Target, a HEAT repeat domain-containing protein from Pseudomonas: MIISAEEFINLINSNIETDNRRAITEEADESVWESVIAKYPDYETFILQNETIPPNTINLLSKSKNWKTRHGIAKKRRSDTEILALLSNDEHPIVRQAIASNQKTPHAILKNLCSDTDDRVSRVANYNIRLRPQQ

Starting binder, a nanobody: QVQLVETGGGLVQAGGSLRLSCATSGFLFRFADRGWYRQAPGKERELVASISIYDYAEYADSVKGRFTISRDNAKNTISLEMNSLKPDDTAVYYCNIVGGITKVADNWGQGTQVTVSS

Computed backbone of the complex, before any changes:
Amino acid sequence: MIISAEEFINLINSNIETDNRRAITEEADESVWESVIAKYPDYETFILQNETIPPNTINLLSKSKNWKTRHGIAKKRRSDTEILALLSNDEHPIVRQAIASNQKTPHAILKNLCSDTDDRVSRVANYNIRLRPQQ
Amino acid sequence: QVQLVETGGGLVQAGGSLRLSCATSGFLFRFADRGWYRQAPGKERELVASISIYDYAEYADSVKGRFTISRDNAKNTISLEMNSLKPDDTAVYYCNIVGGITKVADNWGQGTQVTVSS
């Protein structure tokens, strides 16, 4: 278990492969992830890669000012419906495109994206809604 | 013990093409945004292309439309296809992760020289 933000940073910065594996695979308390987001925002993308991050951490990252972090959350199948709905209205079209590609996106959200003002988003949504002919 | 091996450099005339490759044994590199940097004599190392773990690529303005970055996760490699090369592209090219992590930034390979003659 990772017990502090500083431990997570040290595991990521390590030249030892097993330390890097710990950073991606080990659990931590929610307060540890909150502390990394607050103190070490440049490491936000590595939090995203940890396989064990809890729902509250996913929720915090979905509201990140960094569109690349929100894009990563939009691609996660484990993001709940409220997060998918939020990110379907994201200002960044690449985030909305990721929602249109996510297999967990509810049909109603996907249908709304078919009329998106960005051509790439609407094309992806129209393609994927056709792949869901039976409900 | 992470190793970074850049290959594919050489001497080419302006307008020519080269393909660079980067292999790494590092576990973290599969789960990080990765990029190509270059350093000309007397200049600072600059990021010229990056690719995210979700295959989203970004480019420096000086290389947009001419360079293409790609990744192959099965081989743990990234590549840089360089077209329409200019003398200003002359530099040593390096690969590394992207994200401002100082300890990884200190673990550079030898690089690969690209020389573009006029």
């Amino acid at each position: 278990m990772i017990i502090s933000a500083e431990e997570f940073i040290n595991l990521i910065n390590s030249n030892i492969e097993t330390d890097n594996r710990r950073a991606i695979t080990e659990e931590a308390d929610e307060s540890v992830w909150e502390s990394v987001i607050a103190k070490y925002p440049d490491y936000e993308t590595f939090i995203l890669q940890n396989e064990t991050i809890p729902p509250n951490t996913i929720n915090l990252l979905s509201k990140s000012k960094n569109w690349k972090t929100r894009h990563g959350i939009a691609k996660k199948r484990r993001s709940d419906t409220e997060i998918l709905a939020l990110l379907s209205n994201d200002e960044h079209p690449i985030v909305r495109q990721a929602i249109a590609s996510n297999q967990k996106t509810p049909h109603a959200i996907l249908k709304n994206l078919c009329s998106d003002t960005d051509d790439r988003v609407s094309r992806v949504a129209n393609y994927n809604i056709r792949l869901r002919p039976q409900q | 013990q992470v190793q970074l091996v850049e290959t594919g450099g050489g001497l080419v005339q302006a307008g020519g093409s080269l393909r660079l490759s980067c292999a790494t044994s590092g576990f973290l590199f599969r789960f990080a945004d990765r990029g190509w940097y270059r350093q000309a004599p007397g200049k600072e190392r600059e990021l010229v292309a990056s690719i995210s773990i979700y295959d989203y690529a970004e480019y420096a303005d000086s290389v947009k439309g001419r360079f293409t970055i790609s990744r192959d996760n099965a081989k743990n490699t990234i590549s840089l296809e360089m077209n329409s090369l200019k003398p200003d592209d002359t530099a040593v090219y390096y690969c590394n992760i992207v994200g401002g992590i100082t300890k990884v930034a200190d673990n550079w390979g030898q690089g690969t020289q690209v020389t573009v003659s006029s």

The site is mostly helical. It runs from the target's Ile12 to Ile24, across Tyr43, Phe46 and Gln49, to a patch around Trp67, Lys68 and His71. Residues are numbered sequentially along each chain, not by an antibody scheme. Nothing here is measured: every structure and outcome is a computed prediction. Each candidate is built on the current lead, initially the starting nanobody, and compared with it.

## Candidate 1

Phe27Gln replaces a CDR1 ring that lies against the target's Glu17, Asn20, Arg21 and Ile24. Predicted binding is worse than that of the current lead. No reliable pose emerges, perhaps because a flexible amide cannot cover these side chains as a flat ring does.

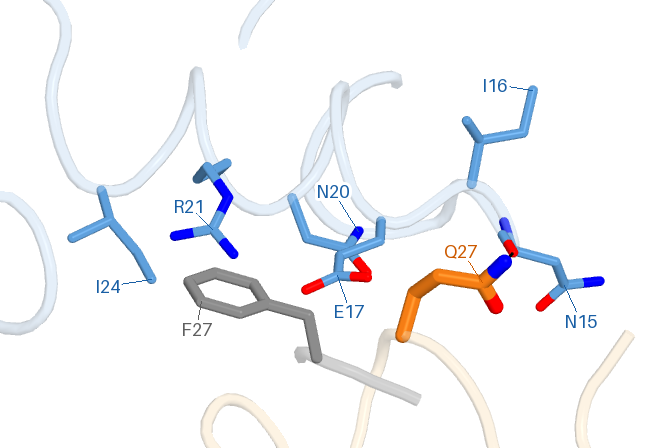
Phe27Gln near the target's Glu17, Asn20, Arg21 and Ile24, with the old side chain gray, the new one orange and target residues blue. Dashes in these pictures mark polar contacts in a single prediction; some don't hold up in repeat predictions, and the text doesn't count them.

## Candidate 2

Ile53Ala/Tyr54Leu/Tyr56Asn changes three CDR2 residues. Ile53 touches the target's Gln49, Tyr54 its His71, Gly72 and Lys75, and Tyr56 its Trp67 and Ile94. The swaps are predicted to weaken binding greatly, and the binder's placement becomes uncertain. Lost packing surface is a plausible cause, though no single swap can be blamed.

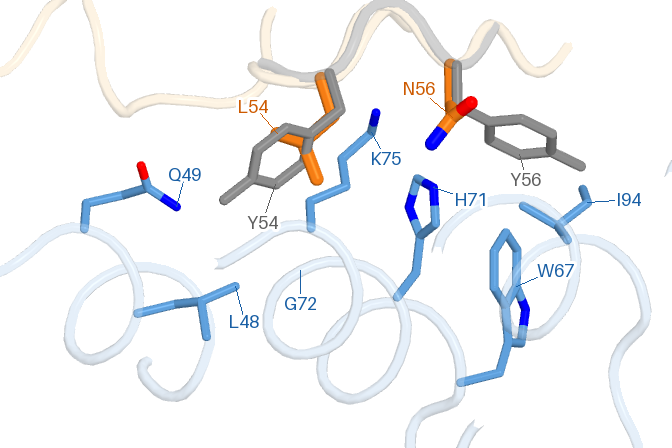
Tyr54Leu/Tyr56Asn, laid onto the earlier pose, near the target's Trp67, His71, Lys75 and Ile94.

## Candidate 3

Lys103Tyr alters a CDR3 residue that only grazes the target's Asn13. The modelled interface is about as good as that of the current lead, which is retained. The ring rests against Asn13, but this added contact apparently brings no net benefit.

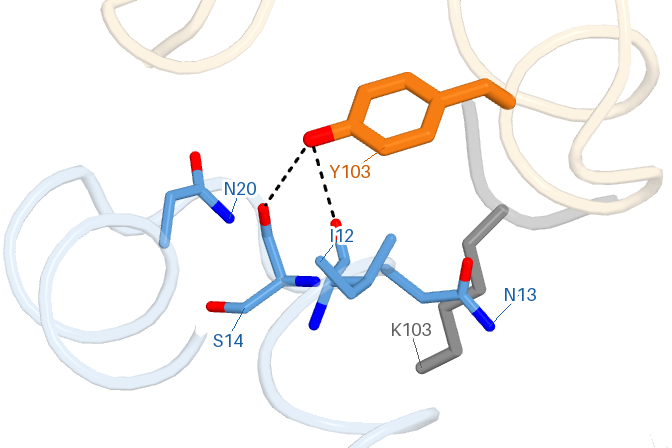
Lys103Tyr near the target's Asn13 and Ser14, with the old binder laid onto the new pose.

## Candidate 4

Phe31Ile removes a CDR1 ring that sits against the target's Ile24 and Gln49. Predicted binding is far better, and this candidate becomes the current lead. Isoleucine only brushes Ile24, Phe46 and Gln49, and the binder's Leu28 leaves the target's Asn20. These contacts do not explain the gain; possibly a smaller side chain lets the loop settle more comfortably.

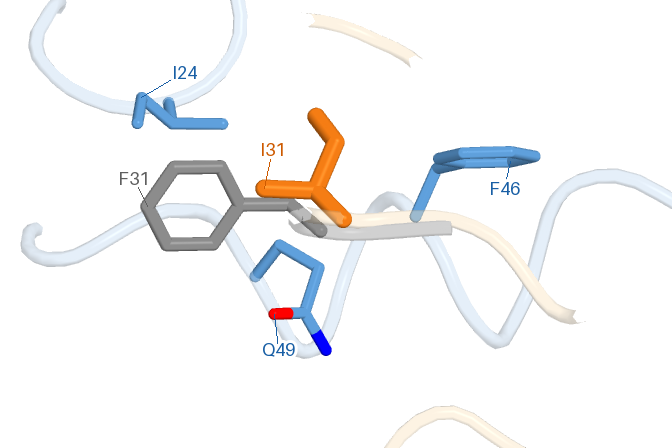
Phe31Ile beside the target's Ile24, Phe46 and Gln49.

## Candidate 5

Lys103Thr shortens a side chain that now lies against the target's Asn13. The swap is predicted to weaken binding and is dropped. Threonine keeps that contact, but the binder's Tyr54 loses the target's His71. Since tyrosine was tolerated at 103 earlier, length may matter more here than charge.

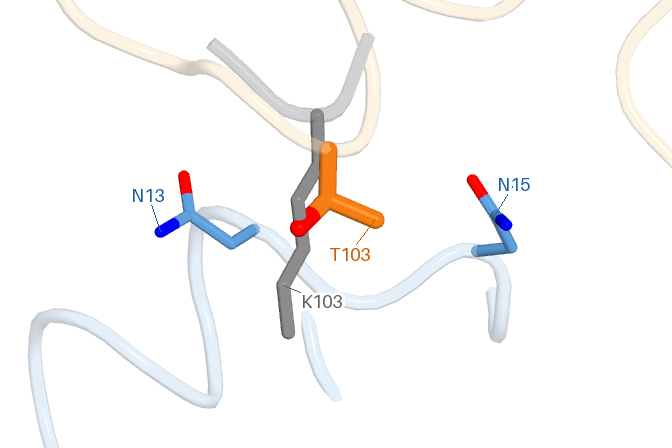
Lys103Thr near the target's Asn13 and Asn15.

## Candidate 6

Tyr56Trp enlarges the CDR2 ring that meets the target's Trp67 and Ile94. The modelled interface is likely worse than that of the current lead. Tryptophan touches the same residues, so the contacts give no clear reason, although its bulk may fit less well.

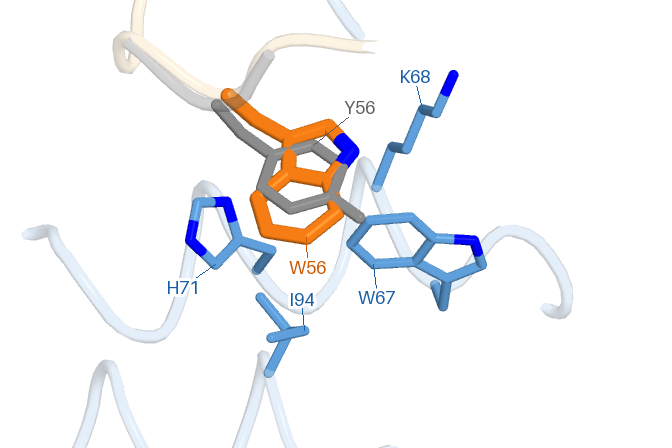
Tyr56Trp beside the target's Trp67 and Ile94.

## Candidate 7

Leu28Ser/Tyr54Asp/Glu58Met spans CDR1 and CDR2. Leu28 touches the target's Ile12 and Phe46, and Glu58 forms a salt bridge with its Lys68. Tyr54 hydrogen-bonds to the target's Gln49 and covers His71, Gly72 and Lys75. Predicted binding is far worse, with no dependable pose. Removing two large packing side chains and a charge pair together probably costs too much, but their shares cannot be separated.

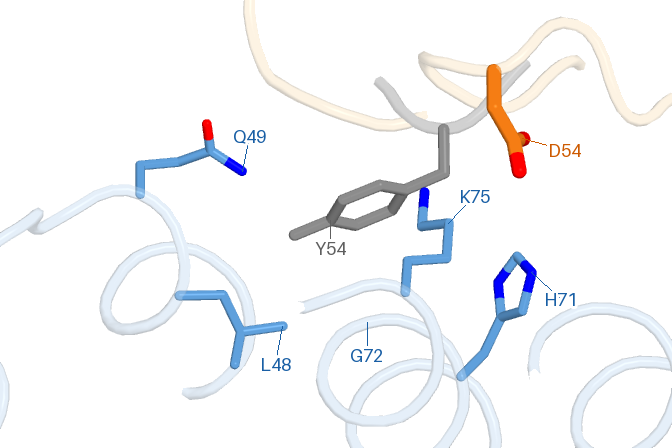
Tyr54Asp near the target's Gln49, His71, Gly72 and Lys75.

## Candidate 8

Phe27Tyr/Arg30Ser/Thr102Arg changes CDR1 and CDR3. Phe27 covers the target's Glu17, Asn20, Arg21 and Ile24, Arg30 sits near the similarly charged Arg21, and Thr102 grazes Asn13 and Tyr43. The swaps are predicted to strengthen binding, and all three enter the current lead.

Tyr27 keeps the packing and adds a backbone hydrogen bond to Glu17. Ser30 makes no lasting contact, presumably relieving repulsion. Arg102 hydrogen-bonds to the target's Asn10 and forms a backbone hydrogen bond to Tyr43. Any of these could contribute.

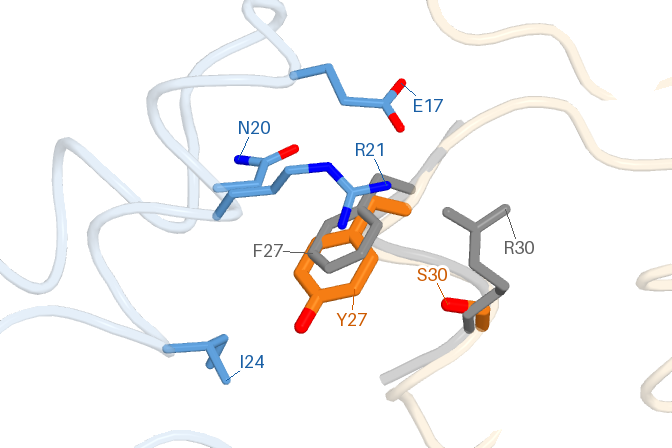
Phe27Tyr/Arg30Ser beside the target's Glu17, Asn20, Arg21 and Ile24.

## Candidate 9

Arg34Met changes a CDR1 residue with no persistent target contact. The modelled interface is likely better, and the swap is carried into the current lead. Methionine makes no steady contact either, but the binder's Ile31 now rests on the target's Phe46, while Lys103 loses a hydrogen bond to the target's Ser14 backbone. The benefit seems indirect, perhaps through loop shape.

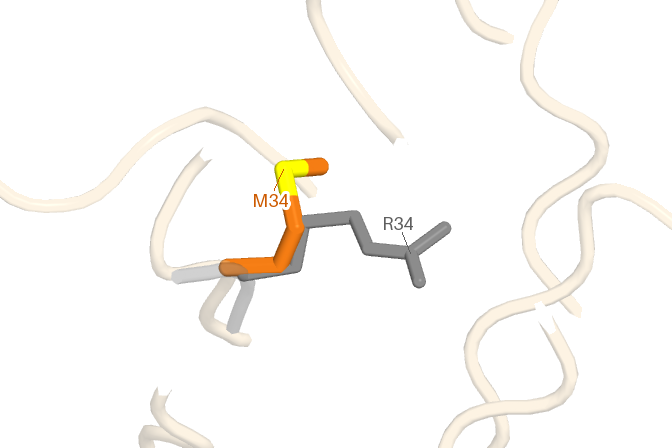
Arg34Met, with no target residue close enough to be drawn.

## Candidate 10

Gly100Arg adds a side chain where CDR3 just reaches the target's Asp42. Predicted binding is worse than that of the current lead. Arginine forms a salt bridge with Asp42, but Arg102 loses its backbone bond to the target's Tyr43, and Tyr54 comes away from the target's His71. The loop may need glycine's flexibility more than another charge pair.

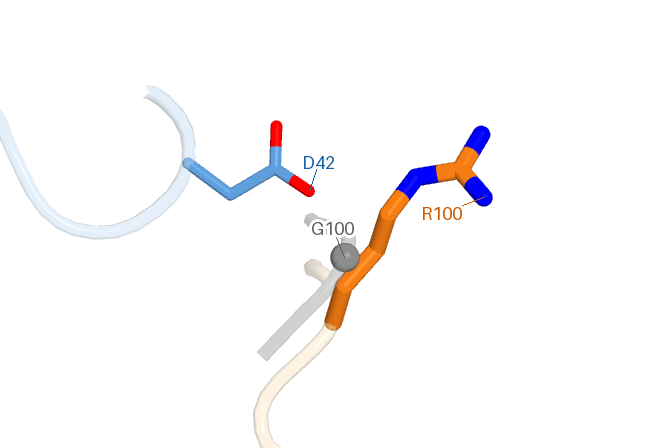
Gly100Arg beside the target's Asp42.

## Candidate 11

Ile101Pro/Arg102Gly/Lys103Tyr rewrites a stretch of CDR3. Ile101 touches the target's Asp42, Tyr43 and Phe46, and Arg102 has its backbone bond to Tyr43. Lys103 lies against the target's Asn13 and hydrogen-bonds to it and Asn15. The swaps are predicted to weaken binding greatly.

Proline packs against Ile12, Asn13, Tyr43 and Phe46, but glycine has no stable contact and tyrosine only skims Asp42. The binder's Ile31 also loses a backbone hydrogen bond to the target's Gln49. The lost bonds, taken together, probably outweigh the new packing.

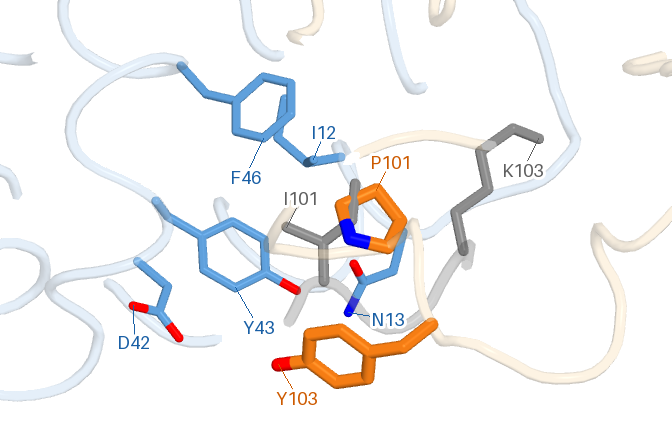
Ile101Pro/Lys103Tyr near the target's Asn13, Asp42, Tyr43 and Phe46, with the old binder laid onto the new pose.

## Candidate 12

Leu28Ile moves the branch point of a CDR1 side chain resting on the target's Phe46. The modelled interface is likely worse than that of the current lead. Isoleucine also reaches the target's Ile12 and Asn20, yet CDR3 loses its hydrogen bonds to Tyr43, Asn13 and Asn15. Extra packing in one loop appears to unsettle another.

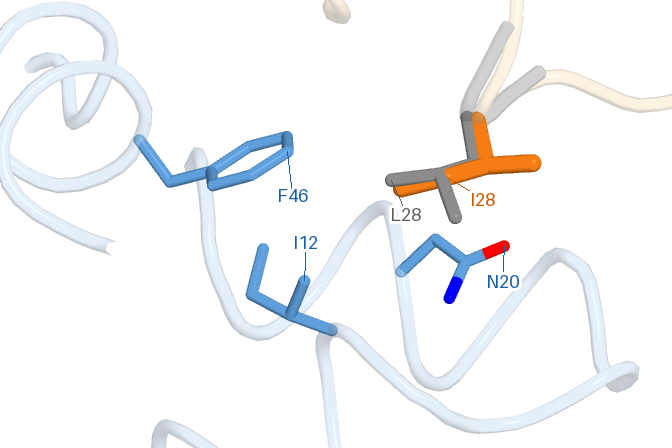
Leu28Ile beside the target's Ile12, Asn20 and Phe46.

## Candidate 13

Tyr27Met replaces the ring lying on the target's Glu17, Asn20 and Arg21. Predicted binding is far worse. Methionine merely brushes Glu17, and the pose shifts: the binder's Leu28 and Ala32 leave the target's Phe46, and Ile31 loses its bond to Gln49. The tyrosine probably holds CDR1 in register.

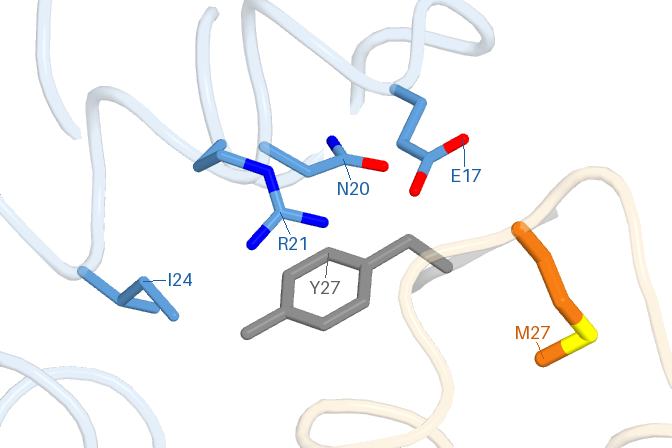
Tyr27Met near the target's Glu17, Asn20 and Arg21.

## Candidate 14

Tyr27Phe removes only the hydroxyl from that ring on the target's Glu17, Asn20 and Arg21. The swap is predicted to weaken binding greatly. Phenylalanine scarcely reaches Glu17 and Asn20, and the binder shifts, taking Leu28 and Ile31 off the target's Phe46. Phenylalanine packed here in earlier leads, so the need for tyrosine may depend on the swaps made since. The hydroxyl may suit these polar neighbours, though it has no identified hydrogen bond.

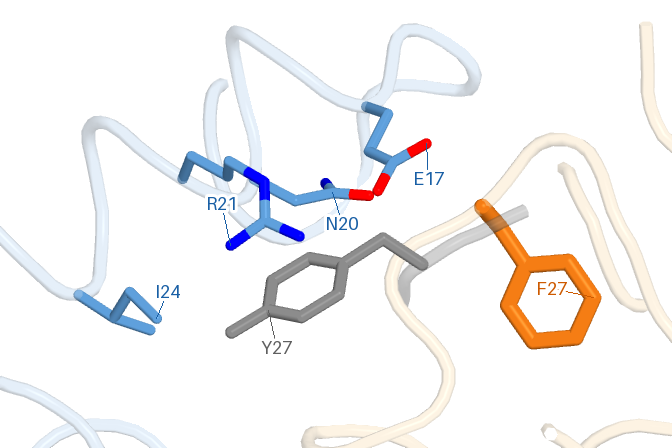
Tyr27Phe near the target's Glu17, Asn20 and Arg21.

## Candidate 15

Tyr56Glu puts an acid in place of the ring on the target's Trp67 and Ile94. The modelled interface is likely far worse than that of the current lead. Glutamate touches His71 and Ile94 but not Trp67, and the binder's Ile31 loses its bond to Gln49. A charge probably suits this greasy patch poorly, and the tryptophan result suggests that ring size matters too.

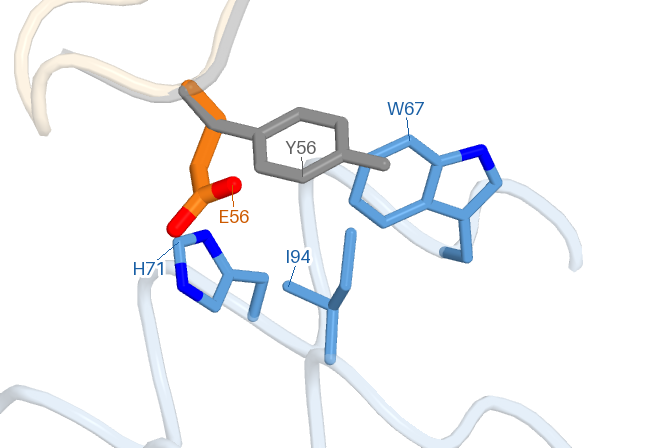
Tyr56Glu near the target's Trp67, His71 and Ile94.

## Candidate 16

Asp33Ser neutralizes a CDR1 residue in faint contact with the target's Lys68. Predicted binding is far worse. Serine makes no lasting contact, and the target's Gln49 trades its bond with the binder's Ile31 for one with Tyr54. So light a contact hardly explains the loss; aspartate may attract Lys68 from a distance or support the loop.

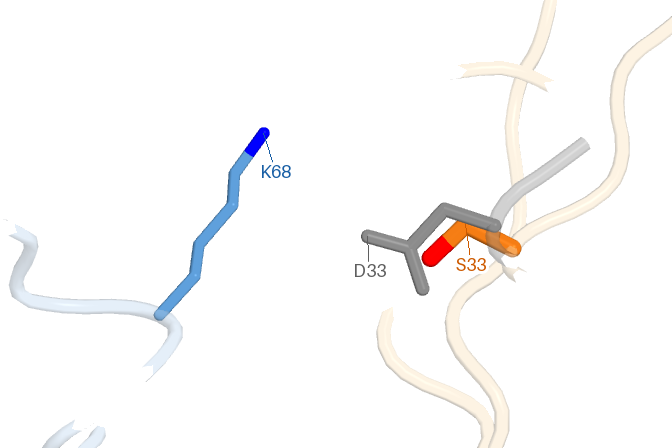
Asp33Ser near the target's Lys68.

## Candidate 17

Tyr54Phe takes the hydroxyl off the CDR2 ring covering the target's His71, Gly72 and Lys75. The swap is predicted to weaken binding greatly. The ring keeps Gly72 and Lys75 but exchanges His71 for Leu48, and the backbone bonds from the binder's Ile31 and Arg102 disappear. The hydroxyl may orient the ring and, through it, the neighbouring loops.

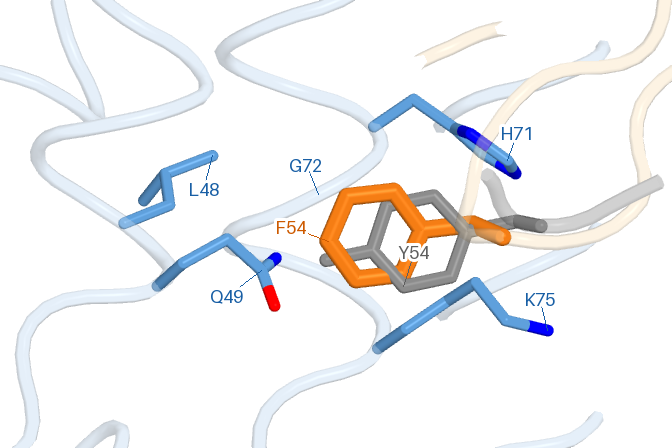
Tyr54Phe near the target's Leu48, His71, Gly72 and Lys75.

## What the target wants

The best design is candidate 9, which carries Phe27Tyr/Arg30Ser/Phe31Ile/Arg34Met/Thr102Arg. It has a confidently modelled interface and is predicted to bind far better than the starting nanobody.

Final sequence: QVQLVETGGGLVQAGGSLRLSCATSGYLFSIADMGWYRQAPGKERELVASISIYDYAEYADSVKGRFTISRDNAKNTISLEMNSLKPDDTAVYYCNIVGGIRKVADNWGQGTQVTVSS

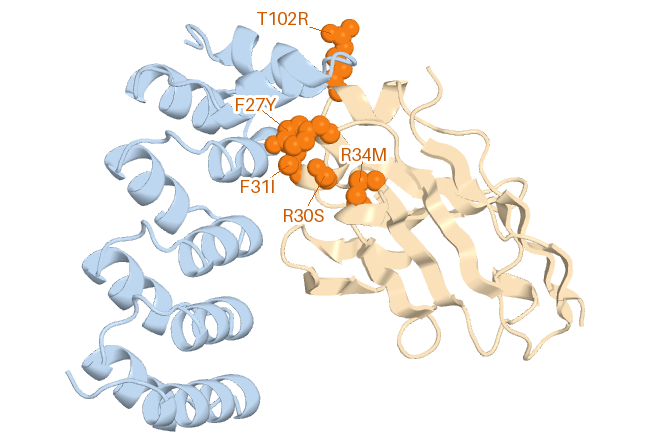
The final complex, with the target pale blue, the binder pale orange and the side chains that differ from the start as orange spheres.

The predictions favor tyrosine at three binder positions: 27 against the target's Glu17, Asn20 and Arg21, 54 against His71, Gly72 and Lys75, and 56 against Trp67 and Ile94. Between these patches, the target's Phe46 takes aliphatic side chains from the binder's Leu28, Ile31, Ala32 and Ile101, while Ile53 rests on the target's Gln49.

Polar contacts complete the modelled interface. The binder keeps the acidic Asp33 and Glu58 near the target's Lys68, and Lys103 reaches Asn13 and Asn15. The backbone bonds from Ile31 to the target's Gln49 and from Arg102 to Tyr43 are often missing in poorer candidates. Methionine is preferred to arginine at 34, and glycine to arginine at 100.

The predictions argue against phenylalanine at 31, against replacing any of the three tyrosines even with another aromatic residue, and against neutralizing Asp33. A positive charge near the target's Arg21 may also be worth avoiding, though its removal is never tested alone. They give no reason to add a salt bridge or extra packing when it costs hydrogen bonds elsewhere.